User: One glutamate stands out on this target, the stress-response A/B barrel domain-containing protein from seed plants. It lies at the end of a strand, right beside a lysine, and an arginine from the antibody reaches it. I'd like to work outward from there. The target sequence, which may be one domain of the protein, is: MAGSGVVKHILLARFKDEVTPERLDQLIRGYAGLVAVVPSMKAFHWGTDVSIENMHQGFTHVFESTFESTEGVKEYIEHPNHVDFATEFLALAEKVIIIDYKPTAAT
The starting antibody, with heavy chain HC and light chain LC, is: VH: EVQLQQSGPELVQPGASVKISCKTSGYTFTYDDIHWVKQSHGKSLEWIGGIDPFNGITSYKQSFKDKATLTVDKSSSTAYMELNSLTSEDSAVYYCATDKLRYWGQGTLVTVSA VL: DILLTQSPAILSVSPGERVSFSCRASQSVRYNLHWFQQRINGSPRLLIEYIKNLFSGIPSRFSGSGSGTDFTLTINSVESEDIADYYCQQDLDQIYTFGSGTKLEIK

Structure prediction before any mutation:
Amino acid sequence: MAGSGVVKHILLARFKDEVTPERLDQLIRGYAGLVAVVPSMKAFHWGTDVSIENMHQGFTHVFESTFESTEGVKEYIEHPNHVDFATEFLALAEKVIIIDYKPTAAT
Amino acid sequence: EVQLQQSGPELVQPGASVKISCKTSGYTFTYDDIHWVKQSHGKSLEWIGGIDPFNGITSYKQSFKDKATLTVDKSSSTAYMELNSLTSEDSAVYYCATDKLRYWGQGTLVTVSA
Amino acid sequence: DILLTQSPAILSVSPGERVSFSCRASQSVRYNLHWFQQRINGSPRLLIEYIKNLFSGIPSRFSGSGSGTDFTLTINSVESEDIADYYCQQDLDQIYTFGSGTKLEIK
């Protein structure tokens, strides 16, 4: 059953002006690297805003992580490598929005 | 450079209302929430509430929900806090601050005369 | 409601000494713990975000540590300009809660 129990962790970010492109690249590679060390984190994708409606409110980046359950999200949130990474990420971000959701079938 | 400039000191009578302004500059006003914080003399800091300038949505600490009203004027990049039904317990310095309390106004002293 | 208890209420030290400020939360605030300085007649000033991350312009003699419920702000070598009140603050529940504060006095 594809998508059953699956949780998508969505993070929108706007980064502080002083964050250099090199530092941001290092941060994003660190984010992606969590897949290798946090067992419950099954996938990671990211991108930059390409919207044309001017409704982005200054957010520039979207990060998507995939988990098989809410228990998997809890393991991720509490994992030491995530905790260390999160404190660095959040200190470089000007603002974030985080939503965890379970995809539902469109009918 | 981010700056928050607050209106000057207020001396008011019990039962009156006061409206404090917080004019911002150095960033895009609608991108970050504005928060308000109370500090009574010799006391700690107490969060009052915040407002999202983009959509006007507010949040309040429960104890301030009937005391404070937060508004914004996008055209002047200014946030406001109105305090109603003032008593001597409302005498304090009131601060505005940006999201995550990163940058602060200079404070506005409100004195409610006995 | 989350309570932040700071101890001691007053620290009195000589210039050049190492000083530590304690903040204890009534329940876990994870890494959502920040530190502020307030000099006499001044506005609060953000020192540290997310336990240990120095805010822009803050001298490196300040550092933070801790996790969950127990947090420490440290000044490695106190200077006369550090005379101030120090507050911890949490925002895990999207309500900004401040500790009771610790006053630093320099002999």
């Amino acid at each position: 059953m594809a998508g059953s129990g699956v949780v998508k962790h969505i993070l929108l970010a706007r980064f502080k002006d002083e964050v250099t492109p090199e530092r941001l690249d290092q941060l994003i590679r660190g984010y992606a690297g969590l897949v290798a060390v946090v067992p419950s984190m099954k996938a990671f994708h990211w991108g930059t805003d390409v919207s044309i409606e001017n409704m982005h409110q200054g957010f520039t980046h979207v990060f998507e992580s995939t988990f098989e359950s809410t228990e998997g999200v809890k393991e991720y949130i509490e994992h030491p490598n995530h905790v260390d990474f999160a404190t660095e990420f959040l200190a470089l971000a000007e603002k974030v929005i985080i939503i965890d959701y379970k995809p539902t079938a469109a009918t | 450079e981010v700056q928050l400039q607050q209106s000057g000191p207020e001396l008011v009578q019990p039962g009156a209302s006061v409206k404090i302004s917080c004019k911002t500059s150095g960033y895009t006003f609608t991108y970050d929430d504005i928060h308000w914080v109370k500090q009574s003399h010799g006391k700690s800091l107490e969060w009052i509430g915040g407002i999202d300038p983009f959509n006007g949505i507010t949040s309040y600490k429960q104890s301030f929900k009937d005391k404070a009203t937060l508004t914004v004027d996008k055209s002047s990049s200014t946030a406001y806090m109105e305090l109603n039904s003032l008593t001597s317990e409302d005498s304090a310095v009131y601060y505005c601050a940006t999201d995550k309390l990163r940058y602060w106004g200079q404070g506005t002293l409100v004195t409610v005369s006995a | 409601d989350i309570l932040l208890t700071q101890s001691p209420a007053i620290l009195s030290v000589s210039p050049g000494e190492r000083v530590s400020f304690s903040c204890r939360a009534s329940q876990s605030v994870r890494y959502n713990l920040h530190w502020f300085q307030q000099r006499i007649n001044g506005s609060p000033r953000l020192l540290i975000e997310y336990i240990k991350n120095l805010f822009s312009g803050i001298p490196s003699r300040f550092s933070g540590s801790g996790s969950g419920t127990d947090f420490t702000l440290t000044i490695n070598s106190v200077e006369s300009e550090d005379i101030a009140d120090y507050y911890c603050q949490q925002d895990l529940d999207q309500i900004y809660t401040f500790g009771s504060g610790t006053k630093l006095e320099i002999k």
Which contacts matter here, and how do we know?

Advisor: All of it, poses and effects on binding alike, comes out of a structure prediction model; no laboratory test stands behind it. Residues are counted sequentially along each chain. That glutamate is the target's E94, and its neighbor is K95. HC R102 forms a salt bridge with E94, while HC D32 pairs with the target's R14. On the helices, LC Y31 and Y50 rest against a mostly nonpolar patch that includes the target's V83, A86, L90 and A91. The starting design is the first reference, and each step is compared with the reference of the moment.

User: Step 1 is the swap LC Y50G, in loop L2. What happens?

Advisor: It is strongly disfavored by the calculation, so the reference stays. Y50 packs against the target's L90 and A91. With glycine there, the model finds no dependable pose, so there are no new contacts to read. Glycine has no side chain to cover that nonpolar surface, which probably accounts for much of the loss.

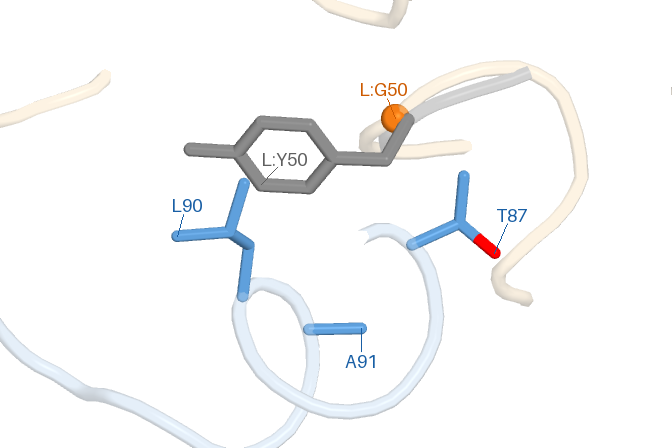
LC Y50G laid onto the earlier design's pose, with the old side chain gray, the new one orange and the target's T87, L90 and A91 blue. These views use one predicted model apiece and draw its polar contacts as dashes; the text follows the consensus of the predictions, so the two can differ.

User: Step 2 pairs LC K52S in L2 with LC Y96S in L3. Does the pair help?

Advisor: No, the calculation strongly disfavors it, and the reference is unchanged. That is hard to explain from contacts: K52 only grazes the target's T87, and Y96 has no steady contact with the target. The variant gives no trustworthy pose, and the two swaps can't be separated.

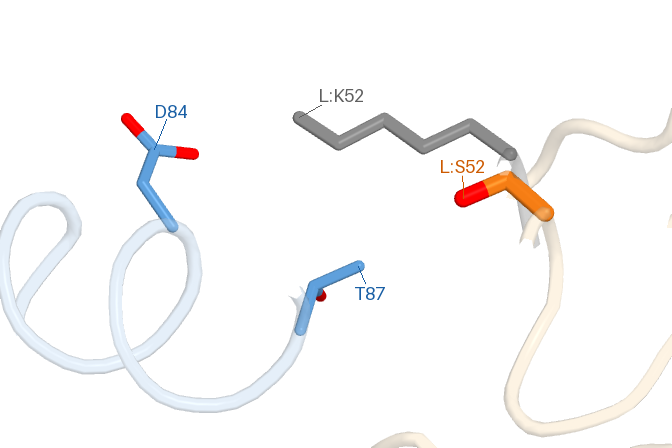
LC K52S near the target's D84 and T87.

User: Step 3 makes three swaps: HC F54L in H2, and LC R30S and Y31F in L1. How does the set fare?

Advisor: Strongly disfavored by the calculation, and not carried forward. In the reference, HC F54 packs on the target's Q57, LC R30 lightly meets I77, and LC Y31 covers V83, A86, T87 and L90. The model can't place the variant reliably. Each swap trims a side chain, Y31F by only a hydroxyl, but nothing here shows which one does the damage.

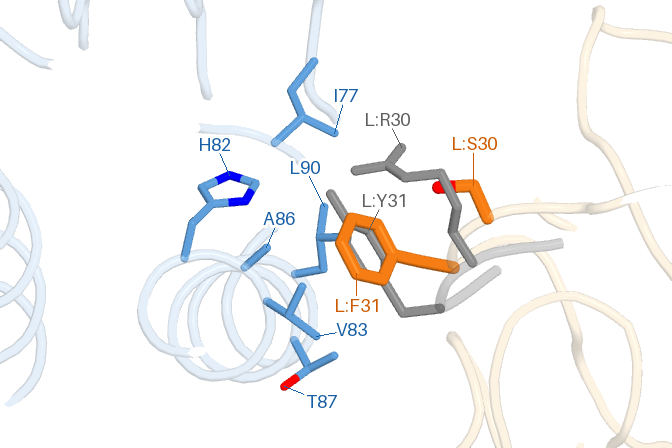
LC Y31F and R30S beside the target's I77, H82, V83, A86, T87 and L90.

User: Step 4 goes to the arginine itself: HC R102L in H3, together with HC D33N in H1. What does removing that charge do?

Advisor: Very little overall: the pair is neither favored nor disfavored by the calculation, and the reference is kept. R102 bridges E94 and hydrogen-bonds to the backbone of the target's A93 and E94, though it also sits near the like-charged K16. L102 merely brushes K16 and E94. Meanwhile HC D99 gains a salt bridge with the target's K95, and HC K100 a hydrogen bond to the backbone of L90. Those new polar contacts may offset the lost ones.

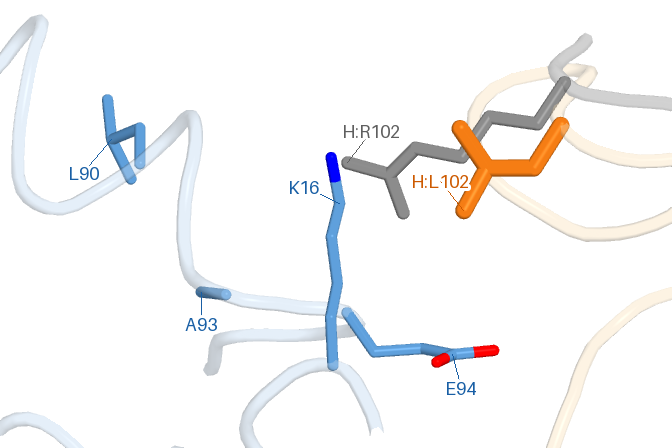
HC R102L near the target's K16, L90, A93 and E94.

User: Step 5 is a single swap in L2, LC N53Y. Is the larger side chain accepted?

Advisor: Yes, it is favored by the calculation, and Y53 enters the reference. N53 hydrogen-bonds to the backbone of the target's T87 and packs on A91. Y53 gives up that hydrogen bond but packs on T87, E88 and A91. The broader aromatic contact is a likely reason. LC R30 also gains a hydrogen bond to the backbone of I77.

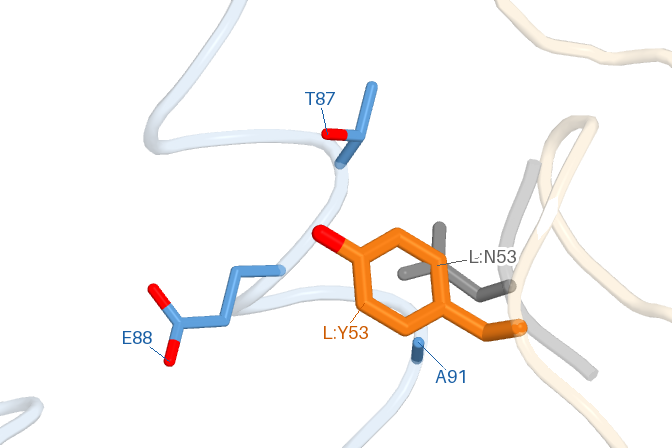
LC N53Y against the target's T87, E88 and A91.

User: Step 6 is HC I57A, in H2. Does shrinking this side chain matter?

Advisor: Hardly: the calculation rates it level with the reference, which stays as it was. Neither I57 nor A57 has a steady contact with the target, which fits the flat result.

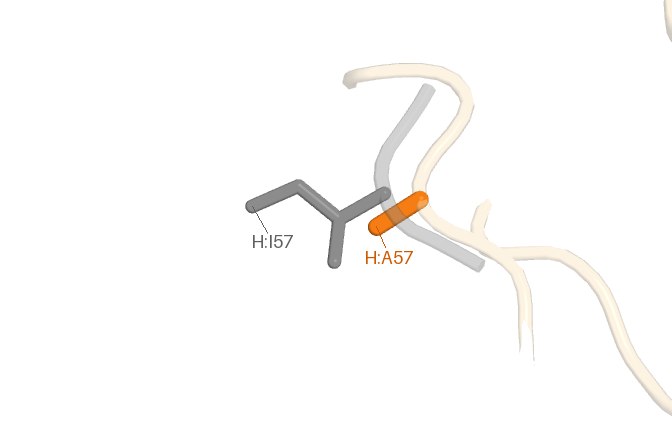
HC I57A, with no target residue close enough to be drawn.

User: Step 7 combines HC F54Y in H2 with HC D99Q in H3. What is the verdict?

Advisor: The pair is favored by the calculation, and both swaps join the reference. Y54 keeps the packing on the target's Q57 that F54 had. D99 only touches K95, whereas Q99 packs on E94. Replacing an acid beside acidic E94 may ease repulsion, but the two swaps arrive together, so neither earns the credit alone. R102 loses its hydrogen bond to the backbone of A93.

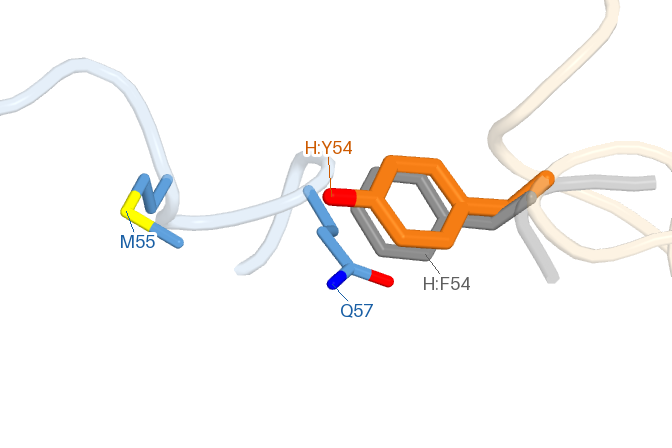
HC F54Y near the target's M55 and Q57.

User: Step 8 is LC Y53N, which puts the starting residue back at that position. How does it do in the newer reference?

Advisor: It is strongly disfavored by the calculation, so Y53 stays. N53 recovers its hydrogen bond to the backbone of the target's T87 and still packs on A91, but contact with E88 goes. The hydrogen bond evidently doesn't make up for the tyrosine, probably because asparagine covers less surface. This is a single swap, so the effect belongs to position 53.

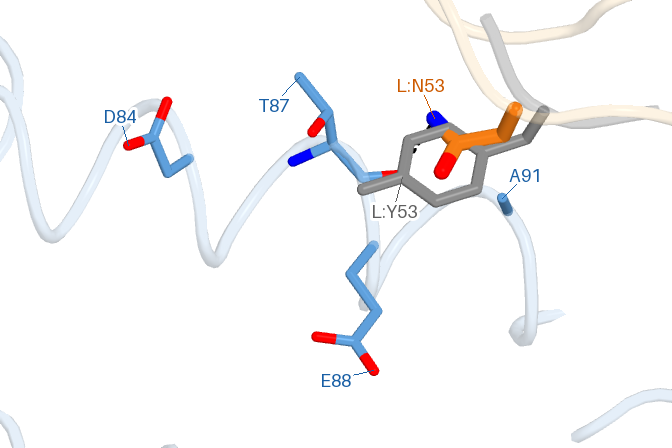
LC Y53N near the target's D84, T87, E88 and A91.

User: Step 9 tries HC R102L again, now with LC Y31H in L1. What comes of it?

Advisor: The pair is disfavored by the calculation, and the reference holds. L102 loses the salt bridge with E94, while H31 keeps only T87 out of the four target residues Y31 packs on. Histidine is smaller and more polar, a plausible handicap on this patch. HC D99, which bridged K95 in step 4, is now Q99 and can't form a salt bridge. How the loss divides between the swaps is unknown.

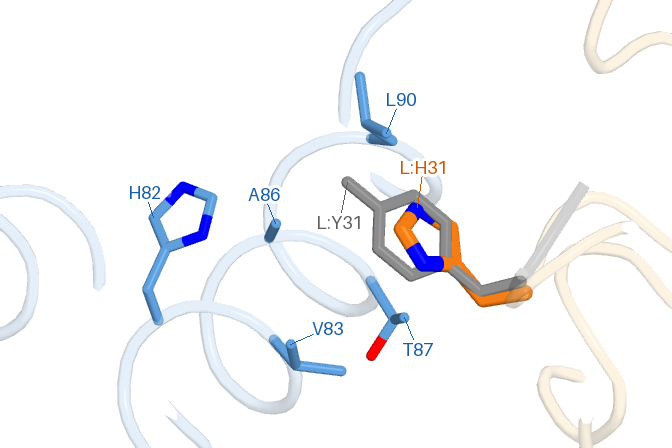
LC Y31H near the target's H82, V83, A86, T87 and L90.

User: Step 10 has three swaps: HC G56S in H2, HC K100Q in H3 and LC N32Y in L1. Where do they lead?

Advisor: To a new reference, since the trio is favored by the calculation. The contacts explain little of it. Neither HC position has a steady contact with the target before or after, and LC Y32 just reaches L90. Elsewhere, Q99 shifts its packing from E94 to K95, R102 regains its hydrogen bond to the backbone of A93, and LC R30 loses the one to I77. No single swap can be credited.

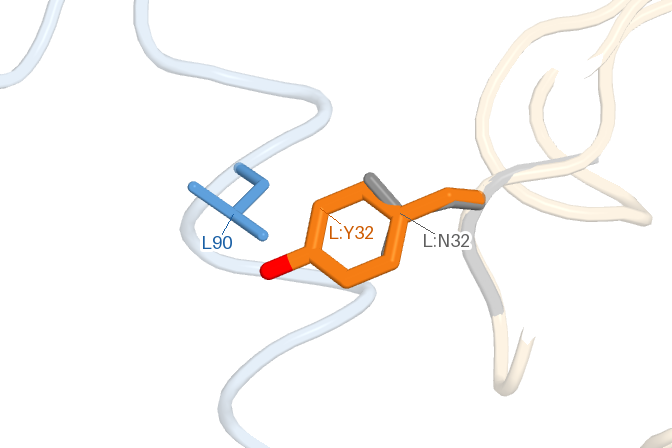
LC N32Y beside the target's L90.

User: Step 11 is HC Y31L, in H1. Can a leucine stand in for this tyrosine?

Advisor: Not according to the calculation, which strongly disfavors it; Y31 remains. Y31 packs on the target's R14, Q57 and G58, and its backbone hydrogen-bonds to K95. L31 keeps that bond, adds a backbone one to R14 and still packs on R14 and Q57, but loses G58. Leucine lacks the aromatic ring and hydroxyl, which probably matter among these polar neighbors.

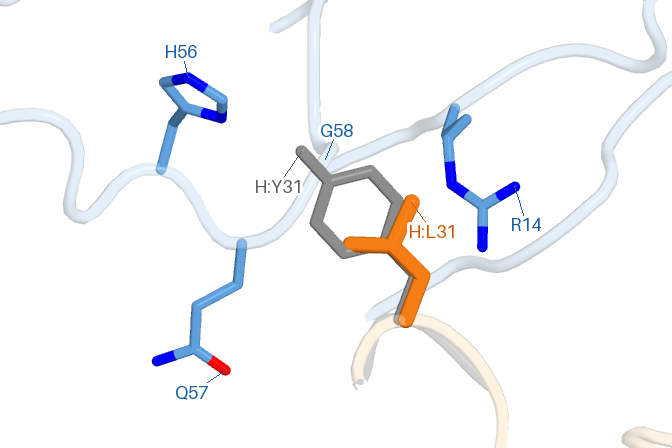
HC Y31L near the target's R14, H56, Q57 and G58.

User: Step 12 changes HC R102Y in H3 along with LC Y53D and S56N in L2. What does the model make of them?

Advisor: They are strongly disfavored by the calculation, and the reference is untouched. R102 holds E94 by charge and packing, Y53 packs on T87, E88 and A91, and S56 barely meets the target's E18. The variant has no reliable pose. An aspartate at 53 would sit near acidic E88, a possible source of repulsion, but the swaps can't be told apart.

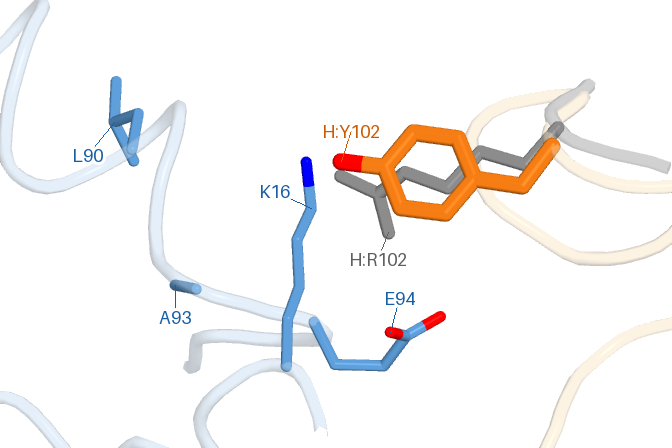
HC R102Y laid onto the earlier design's pose, near the target's K16, L90, A93 and E94.

User: Step 13 is LC R30L, alone in L1. Does losing this charge count?

Advisor: It does: the swap is disfavored by the calculation, though less severely than the last one, and R30 stays. The contacts don't show why. Both side chains only graze the target's I77, and nearby LC tyrosines even gain packing, Y31 on H82, Y32 on L90 and Y50 on T87.

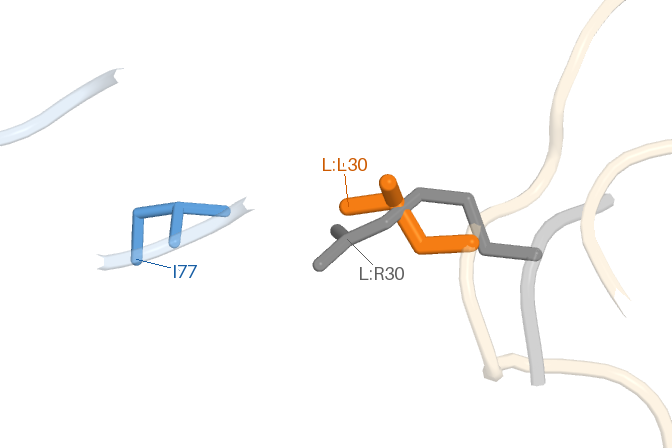
LC R30L beside the target's I77.

User: Step 14 brings HC Y54D in H2, HC R102Y in H3 and LC Y32M in L1. How does this combination rank?

Advisor: Far below the reference, which is kept: the calculation strongly disfavors it. D54 only touches Q57, where Y54 packs. Y102 packs on K16 and E94 but has no salt bridge, as tyrosine lacks arginine's positive charge. M32 meets L90 as lightly as Y32 does. The first two changes look the more costly, though that remains an inference.

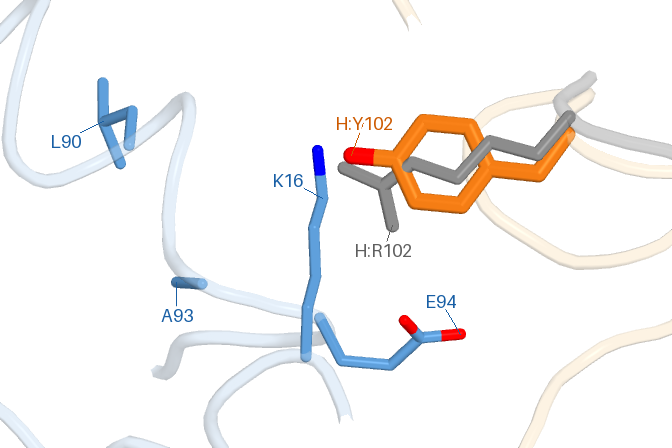
HC R102Y near the target's K16, L90, A93 and E94.

User: Step 15 joins HC Y31D in H1 with LC Y53H in L2. What is the result?

Advisor: Another pair strongly disfavored by the calculation, so the reference stands. D31 keeps the backbone hydrogen bond to K95 but loses all packing on R14, Q57 and G58. H53 hydrogen-bonds to T87 and packs on T87 and A91, without E88. Both swaps give up tyrosine surface, a likely shared weakness, and their shares can't be separated.

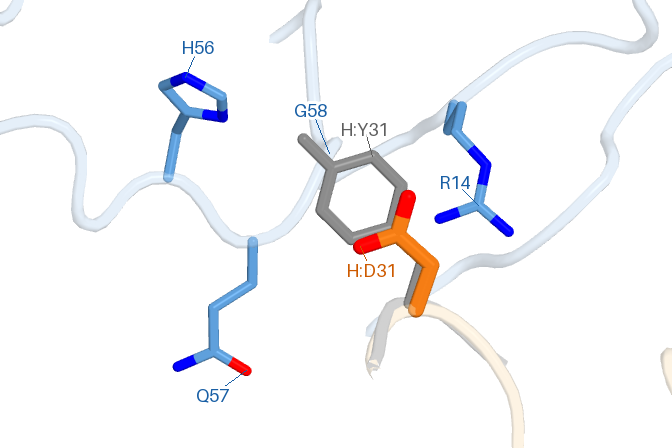
HC Y31D near the target's R14, H56, Q57 and G58.

User: Which design is best overall, then?

Advisor: The reference set at step 10. It carries HC F54Y, G56S, D99Q and K100Q with LC N32Y and N53Y, and the calculation favors it strongly over the starting design.
The final sequence is: VH: EVQLQQSGPELVQPGASVKISCKTSGYTFTYDDIHWVKQSHGKSLEWIGGIDPYNSITSYKQSFKDKATLTVDKSSSTAYMELNSLTSEDSAVYYCATQQLRYWGQGTLVTVSA VL: DILLTQSPAILSVSPGERVSFSCRASQSVRYYLHWFQQRINGSPRLLIEYIKYLFSGIPSRFSGSGSGTDFTLTINSVESEDIADYYCQQDLDQIYTFGSGTKLEIK

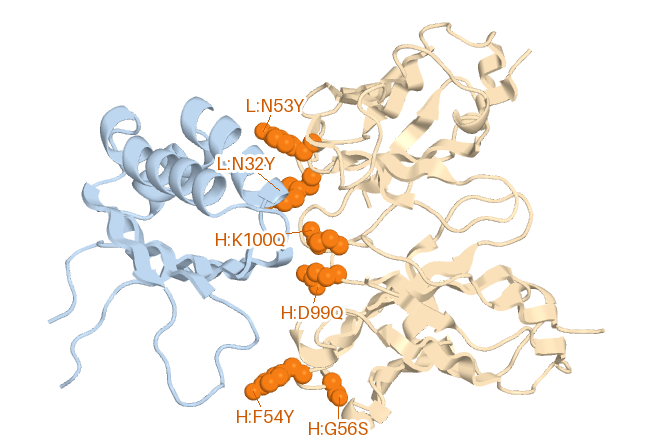
The whole final complex, with the target pale blue, the antibody pale orange and the side chains that differ from the start as orange spheres.

User: So what does this target want from a binder?

Advisor: The predictions favor tyrosines over the helix patch. LC Y50 and Y53 have the clearest support: glycine at 50 and asparagine at 53 each fail as single swaps. LC Y31 covers the most target residues there, but its replacements were only tried in company, so its case is weaker. Around the target's R14, Q57 and G58, HC Y31 should stay aromatic, since leucine alone is costly. At HC 54 an aromatic side chain on Q57 looks sensible, and aspartate doubtful, though no swap there was tested alone.

At E94, a positive charge at HC 102 is the prudent choice. Its loss is tolerated once, when D99 can bridge K95, and every later combination without it ranks lower, always with other swaps present. LC R30 is worth keeping too, for reasons the contacts don't reveal. The salt bridges from HC D32 to R14 and from LC E49 to K16 fit the target's charges but were never tested. What to avoid, then, is trimming the tyrosines that cover the helices, or trading their surface for a lone hydrogen bond.